The target is the intracellular proteinase inhibitor BsuPI domain-containing protein from Gemmatimonadaceae bacterium 'strain 318'.

Target sequence: MMPRTLVSVLLSALLLAGCADDPLDPLRSIRIEVPSTVTFVEPGPTDVAFVVRNTGRRAVALQHCGESLVVYVDLWGGEEWMQLTEVLCPEALAFTDFAAGAEREGFFRLNFAGPARYRLRIESEDGDITSHAIDLR

Starting antibody Fv, numbered sequentially along each chain: VH: QVQLQQPGTDLVKPGASVKLSCKASGYTLTNYIAHWVKQRPGQGLEWIGNIYSNGIYINQNEKFKNKATLTVDKSSSTAYMHLSSLTSEDSAVYYCAIYYRVKLYWGQGTTLTVSS VL: DIVMTQSQKFMSTSVGDRVSVTCKASQNISKYLAWYQQKPGQSPKALIYSASKRLSGVPDRFTGSGSGTDFTLTISDVQSEDLTEYFCEQYYNYPKTFGGGTKLEIK

In silico complex, binder last:
Amino acid sequence: MMPRTLVSVLLSALLLAGCADDPLDPLRSIRIEVPSTVTFVEPGPTDVAFVVRNTGRRAVALQHCGESLVVYVDLWGGEEWMQLTEVLCPEALAFTDFAAGAEREGFFRLNFAGPARYRLRIESEDGDITSHAIDLR
Amino acid sequence: QVQLQQPGTDLVKPGASVKLSCKASGYTLTNYIAHWVKQRPGQGLEWIGNIYSNGIYINQNEKFKNKATLTVDKSSSTAYMHLSSLTSEDSAVYYCAIYYRVKLYWGQGTTLTVSS
Amino acid sequence: DIVMTQSQKFMSTSVGDRVSVTCKASQNISKYLAWYQQKPGQSPKALIYSASKRLSGVPDRFTGSGSGTDFTLTISDVQSEDLTEYFCEQYYNYPKTFGGGTKLEIK
Repeated sequence: MMPRTLVSVLLSALLLAGCADDPLDPLRSIRIEVPSTVTFVEPGPTDVAFVVRNTGRRAVALQHCGESLVVYVDLWGGEEWMQLTEVLCPEALAFTDFAAGAEREGFFRLNFAGPARYRLRIESEDGDITSHAIDLR
Repeated sequence: QVQLQQPGTDLVKPGASVKLSCKASGYTLTNYIAHWVKQRPGQGLEWIGNIYSNGIYINQNEKFKNKATLTVDKSSSTAYMHLSSLTSEDSAVYYCAIYYRVKLYWGQGTTLTVSS
Repeated sequence: DIVMTQSQKFMSTSVGDRVSVTCKASQNISKYLAWYQQKPGQSPKALIYSASKRLSGVPDRFTGSGSGTDFTLTISDVQSEDLTEYFCEQYYNYPKTFGGGTKLEIK
């Protein structure tokens, strides 16, 4: 009776501890918060706000230009994502820790008339982190 | 480092057409943006337009919509600009500039002369 | 189209001086402004983007400032190789447009 109960409790504790952080995919802790839709009032540039958060317990090395987190904007081309924005870095790019609990606010410009689909993308040593799609109406 | 190759000069007659090229050397680029810029002697720079490496997304200065046609050959990482119905107003240096990753690379320019 | 105006086509200066090149936009362009240097017979070379951020390899004697409609490229401790032409460019909206240029000359 006791050995089976103890095993059940230990298995439950191990499963909870294993789900608290995902060491196999630390990039899941990085969230890029964007609006799901943007409506143009008139043709021309529109600034869209975003927030990048590390919701995990560990730092994640993300691409920076100096102290600035690099965030790309991609445009959906129907079969693949294409990098839309021209981000310039005067310094060498580096993967720098984005601390646990950190936030960075920013905005990007959209300069197209008509329906389109966008996403934000951040590069890390271990792969890309993307936002959900942003529909322009 | 990406290096862009443009022909140095081209001499053409009025009324003709020309296709200017801008080739990235050293390797095949993917996911880049090619820009074209015109510079007449004693005048500033004019942005003609850009084309994305998929050959589909094009932004073009309305001033050049009936003059310039932008294309890309994906397999050779070569951007092209076709200029039609040439006049003396088209005599200029034409630069390509390619944005790739976080850098902008300039070609050395093609000097186009339109003369009888 | 957004008109970019560099009111002085020529400016005289001496090696070691401080000089400021100005650029005015016909509408608010926030900080979406670049500065270019162009030497005779060469392609343009980008110096500054986002109004104030120096590109790689650009000496720190080049500083960009301004936002909205009024922008300035300042060259401190002018060197002989700086005596050439400078253009501003807005990339706020299409078409991208350039200022008419300002040529720095020896006094």

All structures and binding effects here, however plausible, are computed predictions rather than measurements.

Should I worry that VH R101H might harm binding?

Prediction: No, it seems to leave binding alone. Arg101 in CDR-H3 forms a salt bridge with target Glu123, whereas the shorter histidine only grazes target Leu93. The bridge appears dispensable here. The starting design remains the template, the best design so far on which each candidate is built.

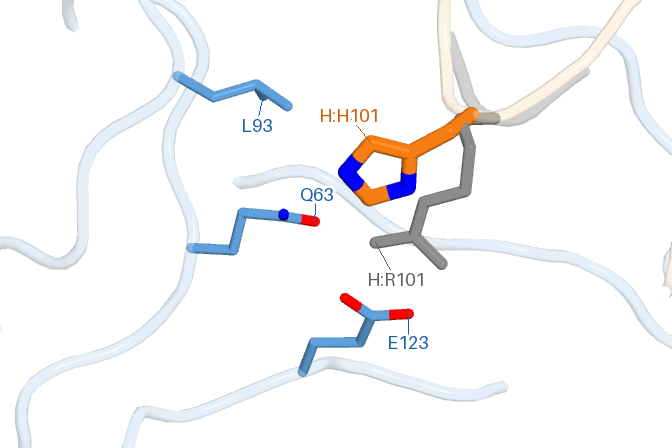
VH R101H near target Gln63, Leu93 and Glu123, with the old side chain gray, the new one orange and target residues blue. Only one of the repeated predictions is pictured each time, with dashes for its possible hydrogen bonds; a bond that most other predictions lack is treated as absent in the text.

Is VH N59Y/L104H positive, negative or null for affinity?

Prediction: Strongly negative, most likely. In the template, VH Asn59 has no stable contact and VH Leu104 brushes target Leu88. The candidate cannot be placed reliably on the target, so contacts do not reveal which substitution is responsible.

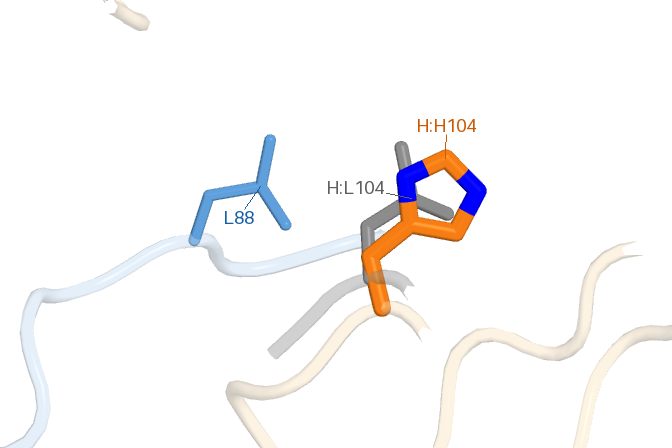
VH L104H beside target Leu88.

Does VH N31S/VL S56Y gain or lose affinity relative to the template?

Prediction: Neither. Serine at VH 31 preserves asparagine's hydrogen bond to the backbone of target Gln83, suggesting that either small polar residue serves. Tyrosine at VL 56 gives up serine's hydrogen bond and most of its contact with target Pro90, at no evident net cost. Neither substitution is kept.

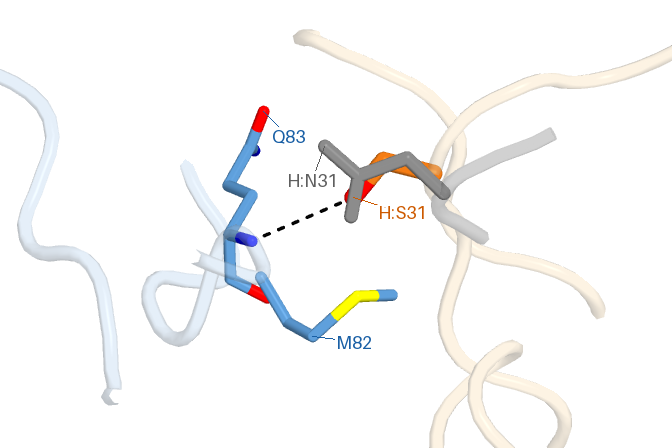
VH N31S beside target Met82 and Gln83.

Is there reason to fear that VH Y57H/VL Y49Q spoils binding?

Prediction: No, it should enhance it. The VL framework glutamine hydrogen-bonds to the backbone of target Glu86 and Leu88, where tyrosine bonded only to Leu88. A flexible amide may suit this exposed backbone. In CDR-H2, His57 still rests against target Leu75 and Gly77 but lacks tyrosine's bond to the Trp76 backbone. Elsewhere, VH Asn31 gains contact with target Met82, and VH Ile33 with target Leu84. Neither substitution can be credited alone, and both enter the template.

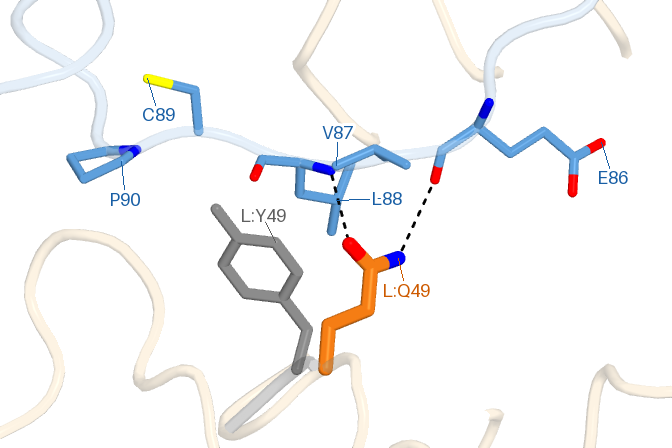
VL Y49Q along the target stretch from Glu86 to Pro90.

How does VH Y52N/VL L55Q rate for affinity: positive, negative or null?

Prediction: Negative, most likely by a wide margin. VH Tyr52 lies against target Leu84, and VL Leu55 against target Leu88. Polar amides probably cover these leucines poorly, though the candidate has no dependable bound model to confirm this.

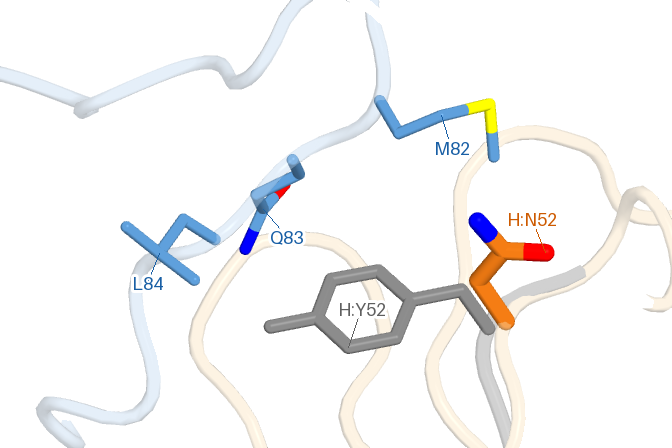
VH Y52N laid onto the template's pose, near target Met82, Gln83 and Leu84.

Could you tell me whether VH I33E loses or gains affinity?

Prediction: It loses a great deal. Ile33 in CDR-H1 sits against target Leu84 and Glu86. The candidate's placement is uncertain, but glutamate would plausibly remove nonpolar contact with the leucine and repel the target's carboxylate.

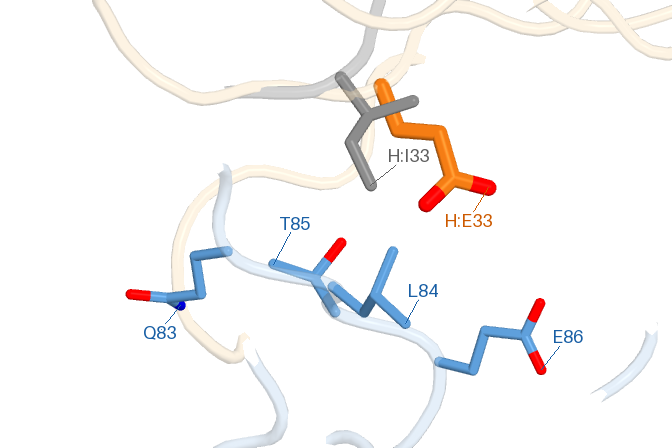
VH I33E facing target Gln83, Leu84, Thr85 and Glu86.

Should I be concerned about VH V102T/VL Y91N?

Prediction: Yes, binding is expected to worsen sharply. VH Val102 nestles among target Tyr72, Cys89 and Leu93 and pairs its backbone with that of Cys89. Threonine, similar in shape but polar, retains only the Leu93 contact, hinting that this patch prefers a nonpolar side chain. VL Asn91 also loses tyrosine's faint contact with target Arg109, so the blame may be shared.

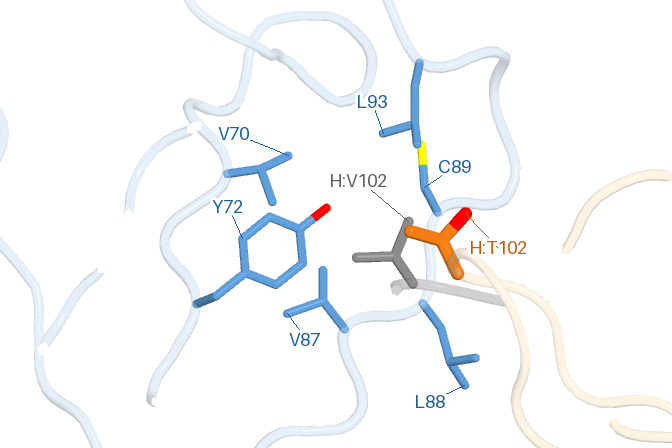
VH V102T among target Tyr72, Leu88, Cys89 and Leu93.

Would you rate VL Y91F/Y92W as positive, negative or null for affinity?

Prediction: Negative, most likely. In CDR-L3, Tyr92 contacts target Pro45 and hydrogen-bonds through its backbone to target Arg109. Tryptophan instead leans on that arginine, while VL Phe91 loses tyrosine's light touch on it. The binder shifts position, perhaps to accommodate the larger ring.

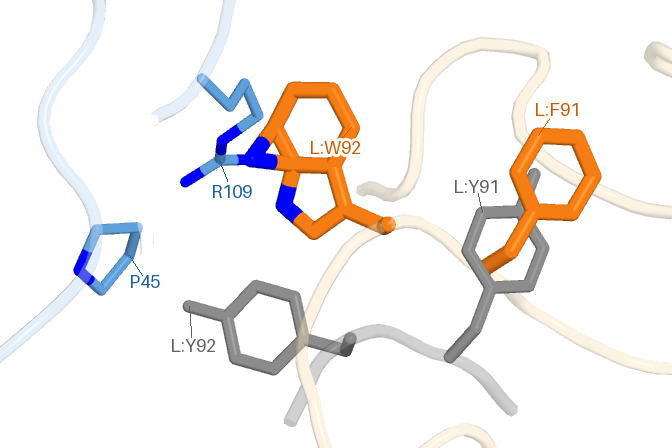
VL Y91F/Y92W near target Pro45 and Arg109.

Compared with the template, does VH R101H/VL Y32W gain affinity or lose it?

Prediction: It loses heavily. In the template, VH Arg101 pairs with target Glu123 and VL Tyr32 lies against target Arg109; the candidate has no trustworthy bound arrangement. Since VH R101H alone is neutral in the starting design, suspicion falls on the bulky tryptophan or the combination, although the template has since changed.

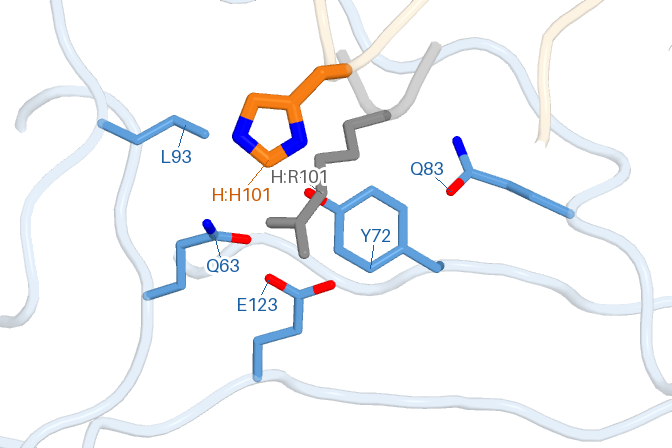
VH R101H near target Tyr72, Gln83, Leu93 and Glu123.

Need I worry about binding with VH R101L/VL Y92W?

Prediction: Yes, it should become much weaker. Leucine cannot reproduce arginine's salt bridge to target Glu123, and tryptophan again replaces the tyrosine that meets target Pro45 and Arg109. Either could matter, and the modelled complex is too uncertain to separate them.

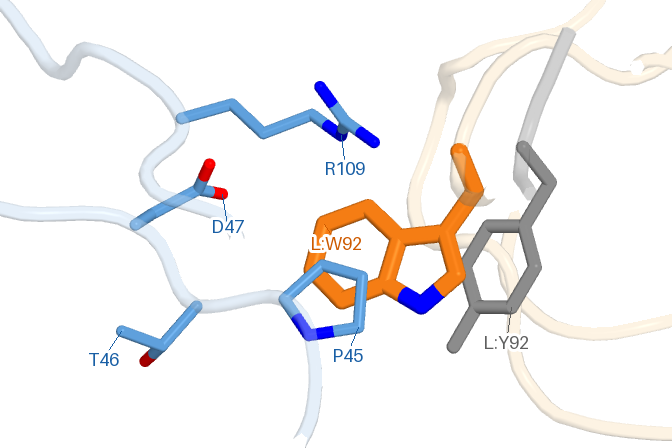
VL Y92W near target Pro45, Thr46, Asp47 and Arg109.

Is the effect of VH H35K/VL S56N on affinity positive, negative or null?

Prediction: Negative, most likely. VH His35 hydrogen-bonds to target Glu86, but lysine finds no lasting contact despite its complementary charge, and VH Asn50 bonds to that glutamate instead. Geometry may matter more than charge here. VL Asn56 also has less contact with target Pro90 than serine does.

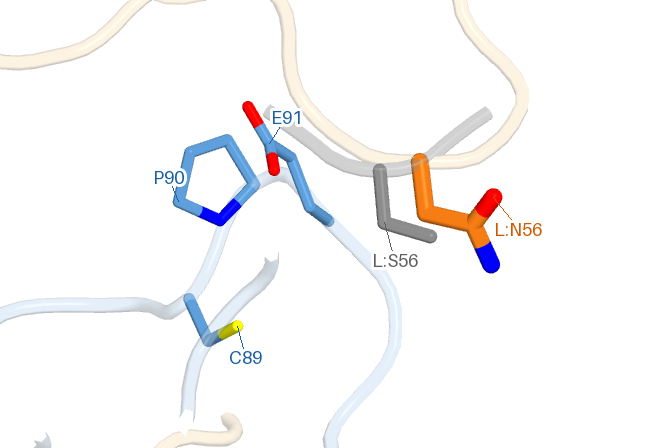
VL S56N beside target Cys89, Pro90 and Glu91.

Would VH N54W/Y99R lose or gain affinity against the template?

Prediction: It loses by a wide margin. VH Asn54 touches target Met82, and VH Tyr99 lies across target Glu86 and Leu88. Added bulk at the first site or a lost ring at the second could disrupt the fit, but no credible placement emerges.

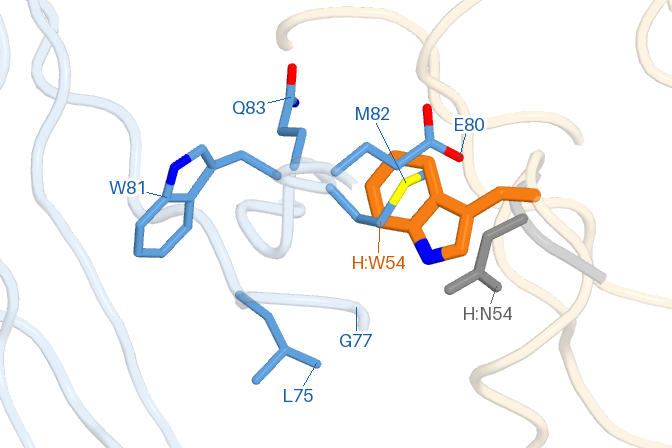
VH N54W laid onto the template's pose, near target Leu75, Glu80, Trp81 and Met82.

Should I fear for binding with VH Y100K/R101Y?

Prediction: No, it looks about the same. VH position 100 has no persistent contact either way. VH Tyr101 trades the salt bridge for hydrogen bonds to target Gln63, Tyr72 and Glu123 and contact with Leu93. Losses elsewhere, including the backbone bond between VH Val102 and target Cys89, may offset these gains. The template is unchanged.

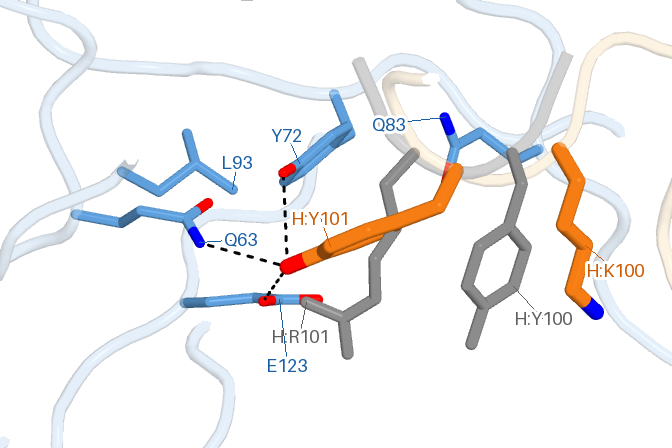
VH Y100K/R101Y with target Gln63, Tyr72, Leu93 and Glu123.

Positive, negative or null: what does VH K103E/VL K31S do to affinity?

Prediction: Positive, most likely. VH Lys103 skims target Leu88, Pro90 and Glu91, and glutamate skims only Leu88. VL position 31 has no stable contact before or after. Direct contacts explain little, but removing lysines may suit the local electrostatics or loop shapes. Both substitutions join the template.

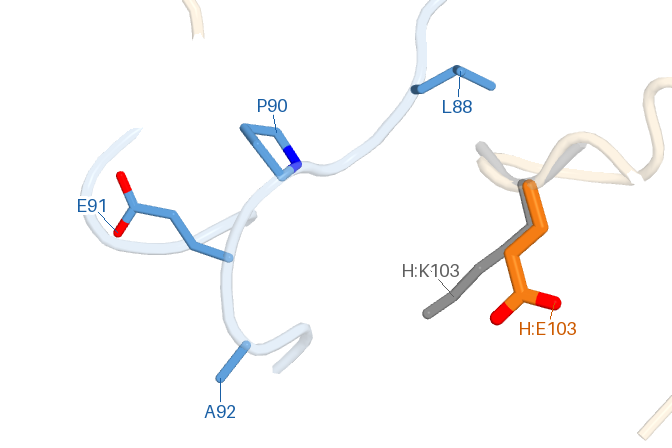
VH K103E near target Leu88, Pro90, Glu91 and Ala92.

Can you say whether VH N31S/Y99A gains or loses affinity?

Prediction: It loses a great deal. VH Ser31 keeps the bond to the target Gln83 backbone but loses asparagine's packing against Met82 and Gln83. VH Ala99 still meets target Glu86 but no longer reaches Leu88. Because N31S is tolerated in an earlier pairing, the missing ring is the likelier cause.

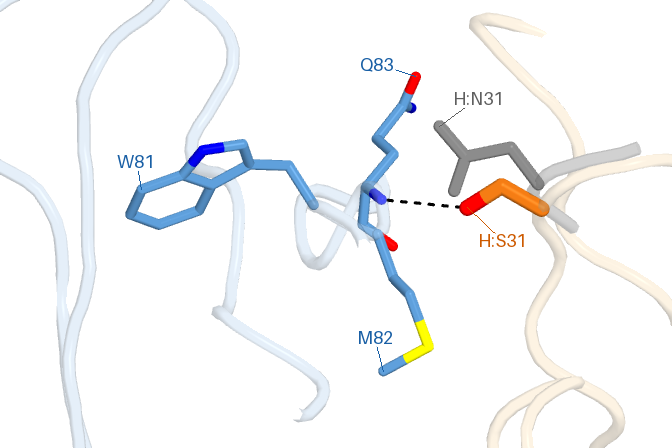
VH N31S beside target Trp81, Met82 and Gln83.

Is VH I58A anything to worry about for binding?

Prediction: No, binding should improve. Neither isoleucine nor alanine at this CDR-H2 position holds a target contact, but neighbouring VH His57 now reaches target Met82. The benefit seems indirect, perhaps because a smaller side chain lets the loop settle. The substitution is carried into the template.

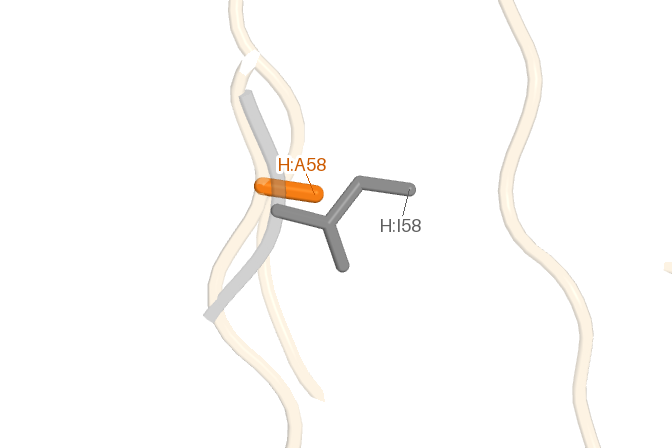
VH I58A, with no target residue close enough to be drawn.

How would you rate VH I33R/L104N for affinity: positive, negative or null?

Prediction: Strongly negative, most likely. VH Ile33 contacts target Leu84 and Glu86, and VH Leu104 now rests on target Leu88. The candidate has no reliable placement. Both sites probably need nonpolar side chains, consistent with the earlier candidates carrying I33E and L104H.

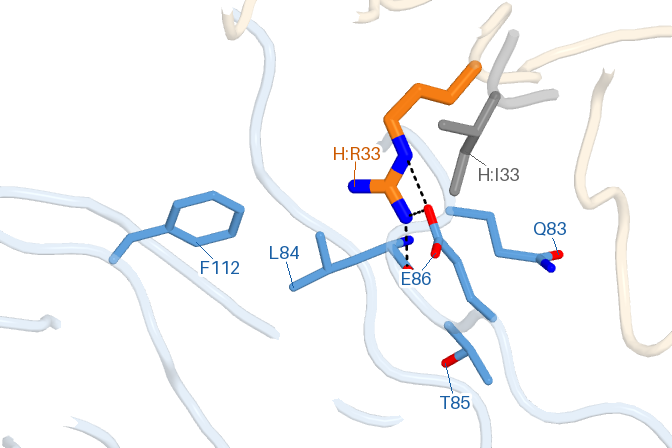
VH I33R near target Leu84, Thr85, Glu86 and Phe112.

The best design carries VH Y57H/I58A/K103E and VL K31S/Y49Q. It is predicted to be far better than the start, with moderate confidence in its modelled interface.

Final sequences: VH: QVQLQQPGTDLVKPGASVKLSCKASGYTLTNYIAHWVKQRPGQGLEWIGNIYSNGIHANQNEKFKNKATLTVDKSSSTAYMHLSSLTSEDSAVYYCAIYYRVELYWGQGTTLTVSS VL: DIVMTQSQKFMSTSVGDRVSVTCKASQNISSYLAWYQQKPGQSPKALIQSASKRLSGVPDRFTGSGSGTDFTLTISDVQSEDLTEYFCEQYYNYPKTFGGGTKLEIK

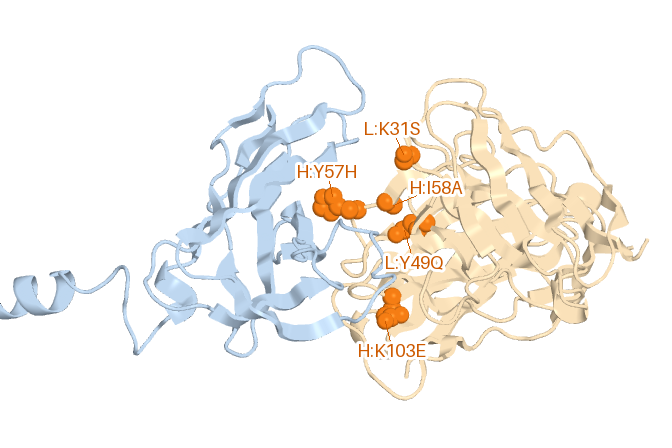
The final complex, with the target pale blue, the binder pale orange and side chains that differ from the start as orange spheres.

The predictions favor a binder that covers the target stretch from Met82 to Cys89 with nonpolar and aromatic side chains. VH Ile33 and Tyr52 meet target Leu84; VH Tyr99, VH Leu104 and VL Leu55 surround target Leu88; and VH Val102 sits by target Tyr72 and Leu93. Polar groups complete the fit: VH His35 and VL Lys96 engage target Glu86, while VH Asn31 and VL Gln49 bond to the target backbone. Tyrosines at VL 32 and 92 flank target Arg109.

The predictions also favor alanine at VH 58, VH His57 together with VL Gln49, and VH Glu103 together with VL Ser31. VH 101 can accept histidine or tyrosine in some settings, without benefit. They disfavor charge at VH 33 and, on the evidence of paired substitutions only, polar replacements at the nonpolar contacts, loss of the VH 99 ring, lysine at VH 35, and tryptophan at VH 54, VL 32 or VL 92.